# Mutational analysis of a minibinder against a cyclophilin-like fold protein

The target was a cyclophilin-like fold protein from Pseudomonas, with the sequence: MALGLAHAVSASASDSQTAKSGEAKAPQEIPYMQMSVGERHYKIRLADTEAARAFSSLIPLTLEMADLNSNEKYVDLAVSLPKDASVPGTIKAGDVMLYGSKTLVVFYKTFKTPYSYTLIGNIENPDGLMQMLGSDDIRVVFSITKSQLDI

The starting design was a 90-residue minibinder, with the sequence: DEKDKVEVEEYEEDGKTFLDVLYRGKETLIELKQISPNKYEALVETDANIYSVFRMIRELARQYLGLSNVTITVADLNKGQIWLVNIKEK

Backbone model:
């Protein structure tokens, strides 16, 4: 008998990640934030998390960040952010995360971790970040990206 | 800043040096061992926010030990993790 299975309708071809066709074709706005260290500017792609949204509502911020383990910079924020922590397993250079509800962390090396974090975002081009950040305390400015201001 | 003040009670027990450190309203017990003039080991058992522990260690070094160029190796005995906290004079 014929294979009725063939019409198994993986119509689950609900591959409709393509829902784009319903929207106007305006340029896609990806939520970004700028991170500045001295004269160097980095672009952070913000995650779709409540912590990222709350963090973005605090900018502009100037923070003095401390070094730890030659792989991350950290600082306590003045306010708590909503956390949704999980163990990422592997940290990637350029990851920007929240530890607990107050500690902002910018990672500049890739390594494994047993700790839990809430994702805030990722630095889009982290090449050279380790050399730029160095091993000392640094002053970091978080602000609105210029592309968001060019209207 | 007053919120960054450390208050320390030091005592010895069984030939070991312990510091009971009050920082930002939290008491943390550490076993402190000096390895060299600018190098220490701090052993901690805690379920606290580990970054708060690192901040406390930096303030302890500056305010209690009076050190401005020091490396402190922090061992979190509960997680079996070791970190290096470097303090440099500004």
């Amino acid at each position: 008998m014929a294979l009725g299975l063939a019409h198994a309708v993986s119509a689950s071809a609900s591959d409709s990640q393509t829902a784009k066709s319903g929207e106007a074709k305006a340029p896609q706005e990806i939520p970004y934030m700028q991170m500045s260290v001295g004269e160097r500017h980095y672009k952070i792609r913000l995650a779709d998390t409540e912590a990222a949204r709350a963090f973005s509502s605090l900018i502009p911020l100037t923070l003095e960040m401390a070094d730890l383990n030659s792989n991350e910079k950290y600082v306590d924020l003045a306010v708590s952010l909503p956390k949704d922590a999980s163990v990422p397993g592997t940290i990637k250079a350029g990851d920007v995360m929240l530890y607990g509800s107050k500690t902002l962390v910018v990672f500049y090396k890739t390594f494994k971790t047993p700790y839990s974090y809430t994702l805030i975002g990722n630095i889009e081009n982290p090449d050279g970040l380790m050399q730029m950040l160095g091993s000392d305390d640094i002053r970091v400015v978080f602000s609105i990206t210029k592309s968001q201001l060019d209207i | 800043d007053e919120k960054d003040k450390v208050e320390v009670e030091e005592y010895e027990e069984d030939g070991k040096t312990f510091l009971d450190v009050l920082y930002r309203g939290k008491e943390t017990l550490i076993e402190l061992k000096q390895i060299s003039p600018n190098k220490y080991e701090a052993l901690v058992e805690t379920d606290a926010n580990i970054y708060s522990v690192f901040r406390m260690i930096r303030e302890l070094a500056r305010q209690y030990l009076g050190l401005s160029n020091v490396t402190i190796t922090v061992a979190d005995l509960n997680k079996g993790q070791i970190w290096l906290v470097n303090i440099k004079e500004k």

The site on the target comprised strand residues, among them Ala66, Asp67, Leu68, Glu72, Tyr74, Asp76, Tyr99, Thr103 and Val105, and loops bearing Asn69, Tyr115, Tyr117, Ser135, Asp136 and Asp137. It thus mixed aromatic and aliphatic surface with several acidic groups. The binder faced it mainly with helix 1 and strand 6.

Each variant was made from, and compared with, the best design available at that point, termed the parent sequence. All structures and effects described here were predicted by computation, and none was tested in the laboratory.

## Strand 6 and the acidic loop

The first variant changed binder Lys88 to Thr, and predicted affinity went up. Lys88, on strand 6, had formed a salt bridge with target Asp136, whereas threonine made no lasting contact. The binder shifted, bringing its Ile50 against target Leu68 and its Phe54 against target Ala66 and Tyr74. In exchange, binder Lys79, Gln81 and Trp83 left target Tyr115, Pro114 and Leu68, respectively. The salt bridge may have held the binder in a position where helix 1 packed less well. Thr88 was carried forward.

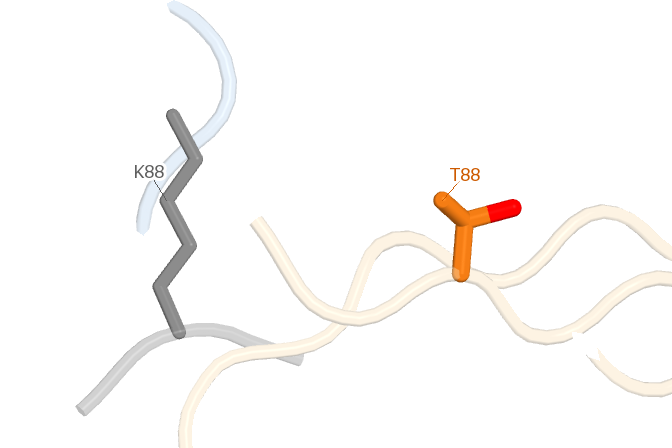
Binder Lys88 to Thr, with the old binder laid onto the new pose, the old side chain gray and the new one orange; target residues, blue in close-ups, are too distant to appear here. Only one of the repeated predictions is pictured each time, with dashes for its possible hydrogen bonds; the text follows the consensus of the predictions, so the two can differ.

## Helix 1 and the neighbouring loop and strands

With binder Asn49 changed to Thr, the modelled interface was likely worse than that of the parent sequence. Both residues, in the loop just before helix 1, lay against target Tyr99. Elsewhere, binder Phe54 left target Ala66, and binder Lys90 lost a hydrogen bond to the backbone of target Ser135. A β-branched side chain may suit the entry to this helix less well than asparagine does.

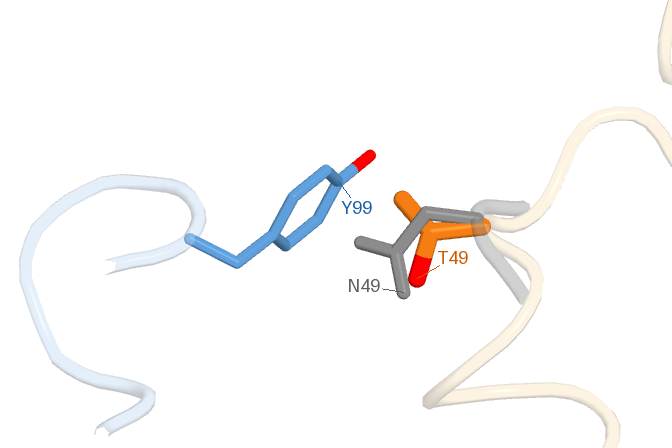
Binder Asn49 to Thr, beside target Tyr99.

Changing binder Ile72 to Thr together with Asp76 to Tyr lowered predicted affinity. Both strand 5 residues had only grazed the target. Thr72 now formed a backbone-to-backbone hydrogen bond with target Asn69, and Tyr76 packed against and hydrogen-bonded to target Tyr115. Binder Arg58 also replaced Phe54 against target Ala66. The added contacts did not explain the decline, which could not be assigned to either mutation.

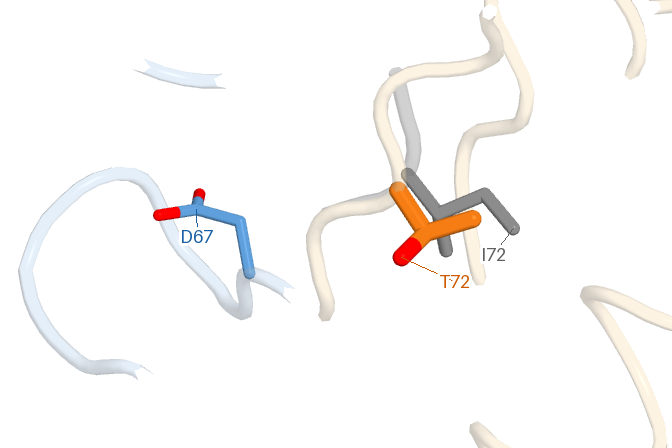
Binder Ile72 to Thr, shown with target Asp67.

For binder Arg55 to Tyr, computed affinity went down. From helix 1, arginine had formed a salt bridge with target Asp76 and a hydrogen bond with target Thr103. Tyrosine made neither and rested on target Tyr74, while the bond from binder Lys90 to target Ser135 was lost. A bulky ring appeared to be a poor substitute for a flexible polar group beside this aspartate.

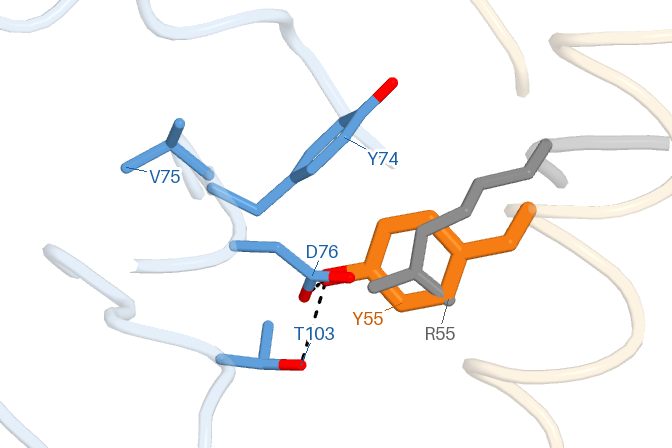
Binder Arg55 to Tyr, among target Tyr74, Val75, Asp76 and Thr103.

A variant combining binder Asn49 to Val with Arg55 to Trp was predicted to form a poorer interface than the parent sequence. Valine kept the contact with target Tyr99, while tryptophan traded the polar bonds of arginine for packing on target Tyr74. Binder Tyr51 also ceased to pack against target Tyr117. The result resembled those of the single mutations at both positions, although the two contributions could not be separated.

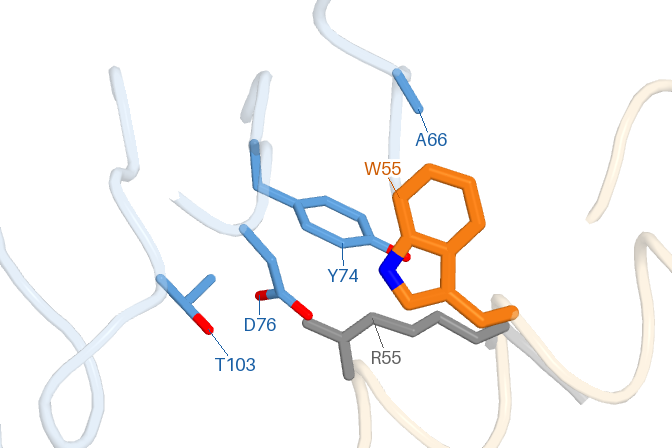
Binder Arg55 to Trp, with target Ala66, Tyr74, Asp76 and Thr103.

Mutating binder Tyr51 to Arg sharply lowered predicted affinity. This helix 1 tyrosine had sat among target Leu68, Glu72, Tyr74, Tyr99, Thr103, Val105 and Tyr117, hydrogen-bonding to Glu72 and Tyr117. With arginine, the binder could not be placed reliably. Although arginine can pair with glutamate, its flexible, charged side chain probably could not replace a ring in so aromatic and hydrophobic a pocket.

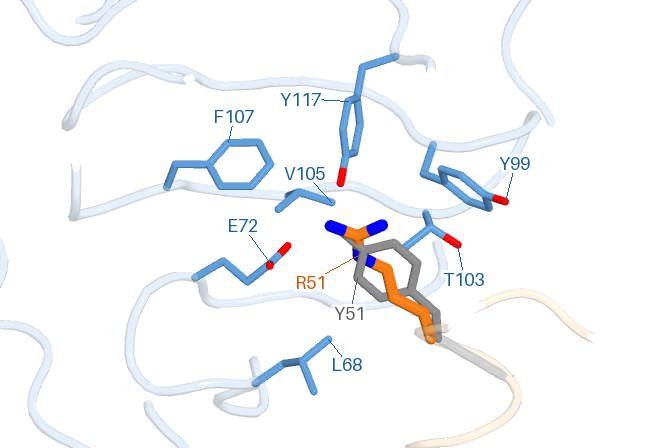
Binder Tyr51 to Arg, laid onto the earlier design's pose, with target Leu68, Glu72, Tyr99, Thr103, Val105, Phe107 and Tyr117.

For binder Ala42 to Leu, predicted affinity stayed about level. Neither residue, on strand 4, made steady contact with the target, which probably accounted for the tolerance. Binder Lys90 exchanged its hydrogen bond to the backbone of target Ser135 for another to the same residue, and binder Phe54 left target Ala66. The mutation was not retained.

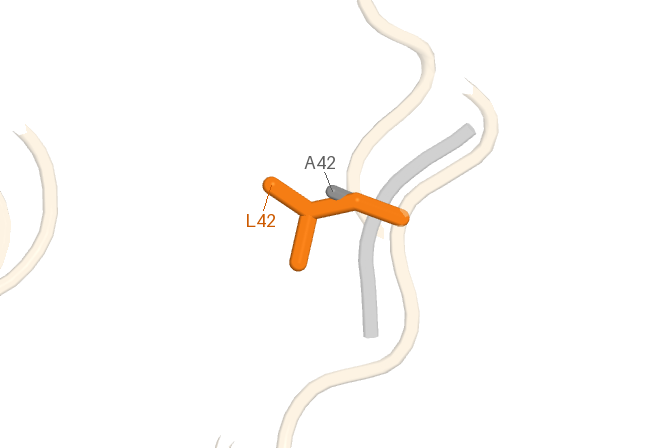
Binder Ala42 to Leu, with no target residue near enough to be drawn.

With binder Tyr51 changed to Phe, the modelled interface was far worse than that of the parent sequence. No dependable binding pose emerged. Phenylalanine keeps the ring but lacks the hydroxyl, so the hydrogen bonds to target Glu72 and Tyr117 were probably central to the fit. Covering a carboxylate without supplying a hydrogen-bond donor is generally costly.

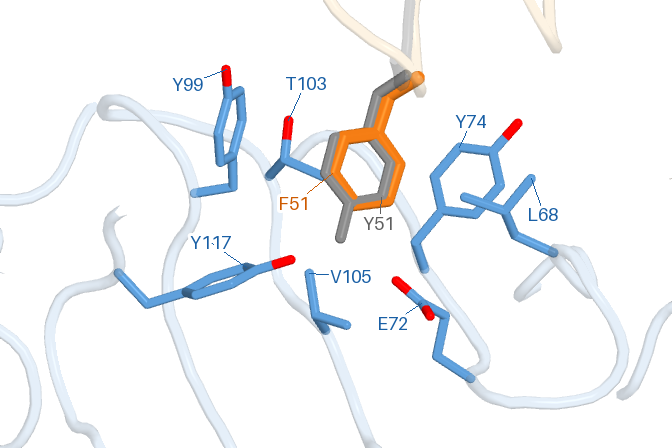
Binder Tyr51 to Phe, among target Leu68, Glu72, Tyr74, Tyr99, Thr103, Val105 and Tyr117.

Changing binder Arg58 to His together with Val74 to Tyr reduced expected affinity. Histidine lost the salt bridge from helix 1 to target Asp137 and found no steady partner. On strand 5, Val74 had packed on target Leu68 and made a backbone hydrogen bond to target Asn69; tyrosine made both kinds of contact with target Tyr115 instead. The binder moved, gaining hydrogen bonds from its Asn49 and Ser52 to target Thr103 and Asp76, respectively. Its Ile50 left target Leu68 and Tyr115 for Tyr99, and its Phe54 left target Ala66. Either the lost charge pair or the displacement could have been responsible.

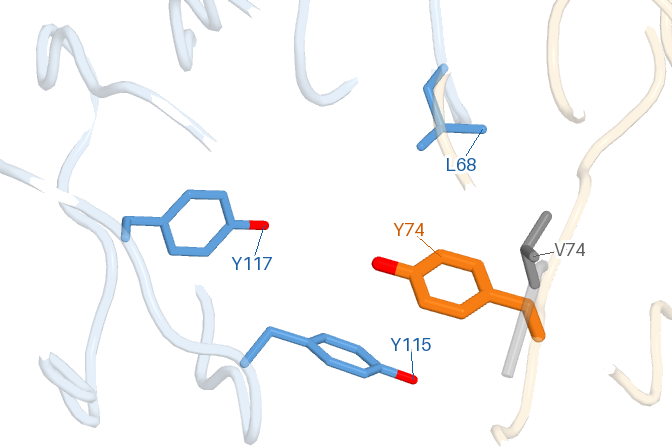
Binder Val74 to Tyr, with the old binder laid onto the new pose, near target Leu68, Tyr115 and Tyr117.

For binder Arg55 to Gln combined with Lys79 to Asn, predicted affinity went up. Glutamine gave up the bonds to target Asp76 and Thr103 and only brushed target Tyr74 and Asp76. Binder position 79, in a loop, had no steady contact before or after. Meanwhile, the binder's own Asp76 gained a hydrogen bond to target Tyr115. That bond may have helped, but neither mutation could be credited alone. Both joined Thr88 in the parent sequence.

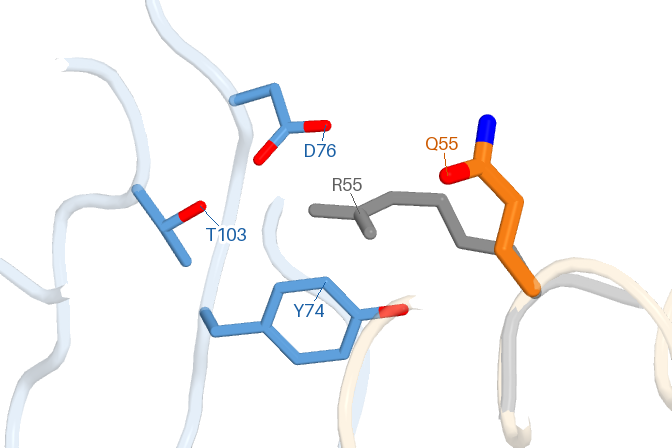
Binder Arg55 to Gln, beside target Tyr74, Asp76 and Thr103.

Pairing binder Ile50 to Leu with Tyr51 to Phe gave a predicted interface far poorer than that of the new parent sequence. Ile50 had lain against target Leu68 and Tyr115, next to the pocket holding binder Tyr51, but the variant could not be positioned with confidence. Loss of the hydroxyl had been very damaging alone and could have sufficed here, leaving the effect of leucine unknown.

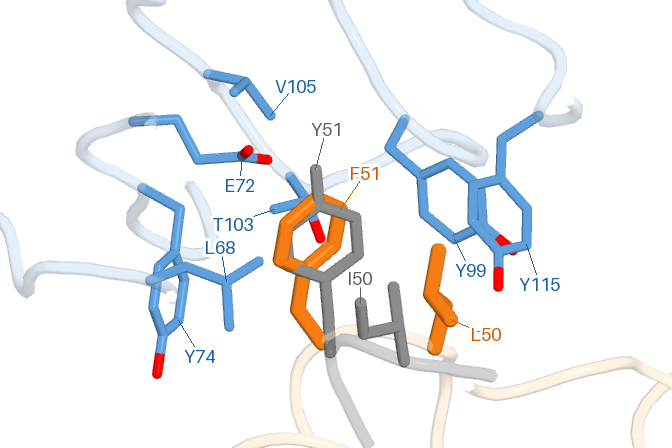
Binder Ile50 to Leu and Tyr51 to Phe, with target Leu68, Glu72, Tyr74, Tyr99, Thr103, Val105 and Tyr115.

## The strand 6 edge of the interface

Returning binder Thr88 to Lys lowered predicted affinity. Lysine only skimmed target Ser135 and Asp136, yet the binder shifted again. Its Gln55 and Asn79 gained hydrogen bonds to target Tyr74 and Tyr115, respectively, and its Gln81 returned to target Pro114. However, binder Ile50 left target Leu68, and binder Phe54 left target Ala66 and Tyr74. These were the contacts gained with threonine, which supported the inference that position 88 acted through the seating of helix 1.

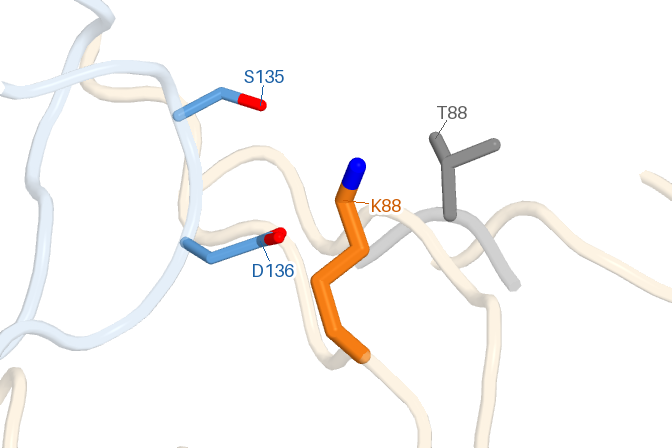
Binder Thr88 to Lys, with the old binder laid onto the new pose, near target Ser135 and Asp136.

## The face of helix 1 and nearby loops

For binder Tyr51 to Leu, computed affinity fell steeply. No trustworthy pose was obtained. Leucine is hydrophobic but offers neither a flat ring nor a hydroxyl for target Glu72 and Tyr117. Taken with arginine and phenylalanine, it suggested that the pocket required both features together.

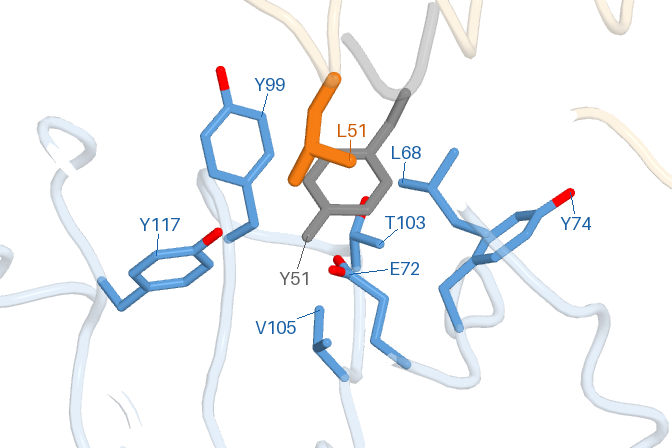
Binder Tyr51 to Leu, among target Leu68, Glu72, Tyr74, Tyr99, Thr103, Val105 and Tyr117.

With binder Gln55 changed to Met, the modelled interface was far worse than that of the parent sequence. Both residues touched target Tyr74 and Asp76 only lightly, but the hydrogen bond from binder Asp76 to target Tyr115 disappeared. Like tyrosine and tryptophan, methionine may have been too hydrophobic for a position next to a carboxylate, although the contacts did not explain the size of the decline.

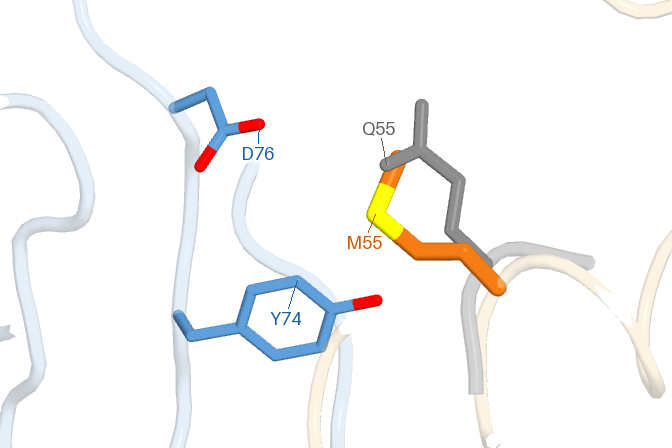
Binder Gln55 to Met, beside target Tyr74 and Asp76.

Mutating binder Phe54 to His greatly raised predicted affinity. Phenylalanine had packed against target Ala66, Leu68 and Tyr74. Histidine kept the latter two contacts and added hydrogen bonds to target Tyr74 and the backbone of target Asp67. Its neighbour on helix 1, Gln55, now packed on target Tyr74 and hydrogen-bonded to target Asp76. The smaller imidazole ring apparently preserved the useful packing while satisfying polar groups that a phenyl ring could not. His54 was carried forward.

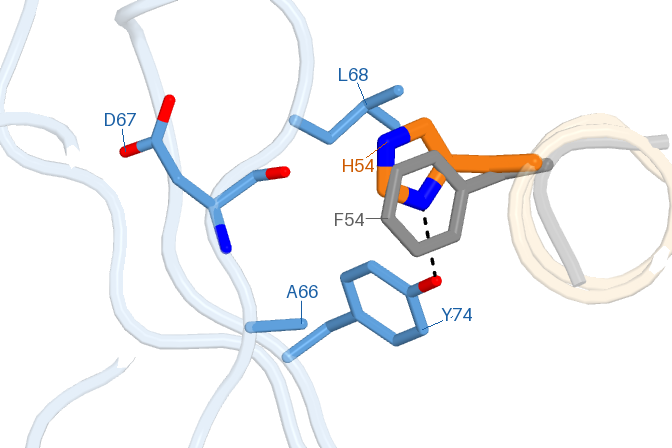
Binder Phe54 to His, with target Ala66, Asp67, Leu68 and Tyr74.

For binder Arg24 to Lys combined with Asn49 to Leu, predicted affinity dropped markedly. Arg24, in a loop, had grazed target Asp76, whereas lysine made no steady contact. Leu49 still lay against target Tyr99, but binder Ile50 lost its contact with target Tyr115. The result agreed with a preference for asparagine at position 49, though a contribution from position 24 could not be excluded. Neither mutation was kept.

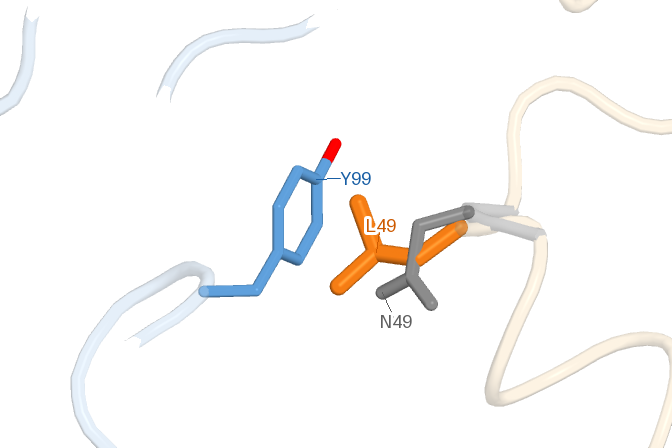
Binder Asn49 to Leu, beside target Tyr99.

## The interface as a whole

The best design carried Phe54 to His, Arg55 to Gln, Lys79 to Asn and Lys88 to Thr. Its interface was modelled with confidence, and it was predicted to bind far better than the starting design.

Its sequence was: DEKDKVEVEEYEEDGKTFLDVLYRGKETLIELKQISPNKYEALVETDANIYSVHQMIRELARQYLGLSNVTITVADLNNGQIWLVNITEK

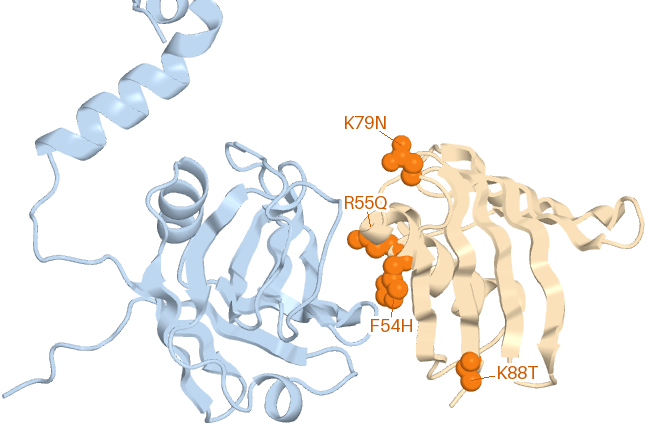
The final complex, with the target pale blue, the binder pale orange and the side chains that differ from the start as orange spheres.

The predictions favored an interface carried by binder helix 1. They called for tyrosine at position 51, bonded to target Glu72 and Tyr117; a small hydrogen-bonding ring at 54, here histidine, against target Asp67, Leu68 and Tyr74; and a flexible polar residue such as glutamine at 55, beside target Asp76. Asparagine was preferred at binder position 49. Supporting contacts, whose individual worth was not isolated, ran from binder Ile50 and Val74 to target Leu68, from binder Ile50, Asp76 and Trp83 to target Tyr115, and from binder Arg58 and Lys90 to target Asp137 and Asp136, respectively.

In the binder, the predictions disfavored every tested replacement of Tyr51, aromatic or hydrophobic residues at 55, and lysine at 88. Against this target, they rewarded a well-seated helix, with rings that both packed and hydrogen-bonded, more consistently than additional contacts at the periphery.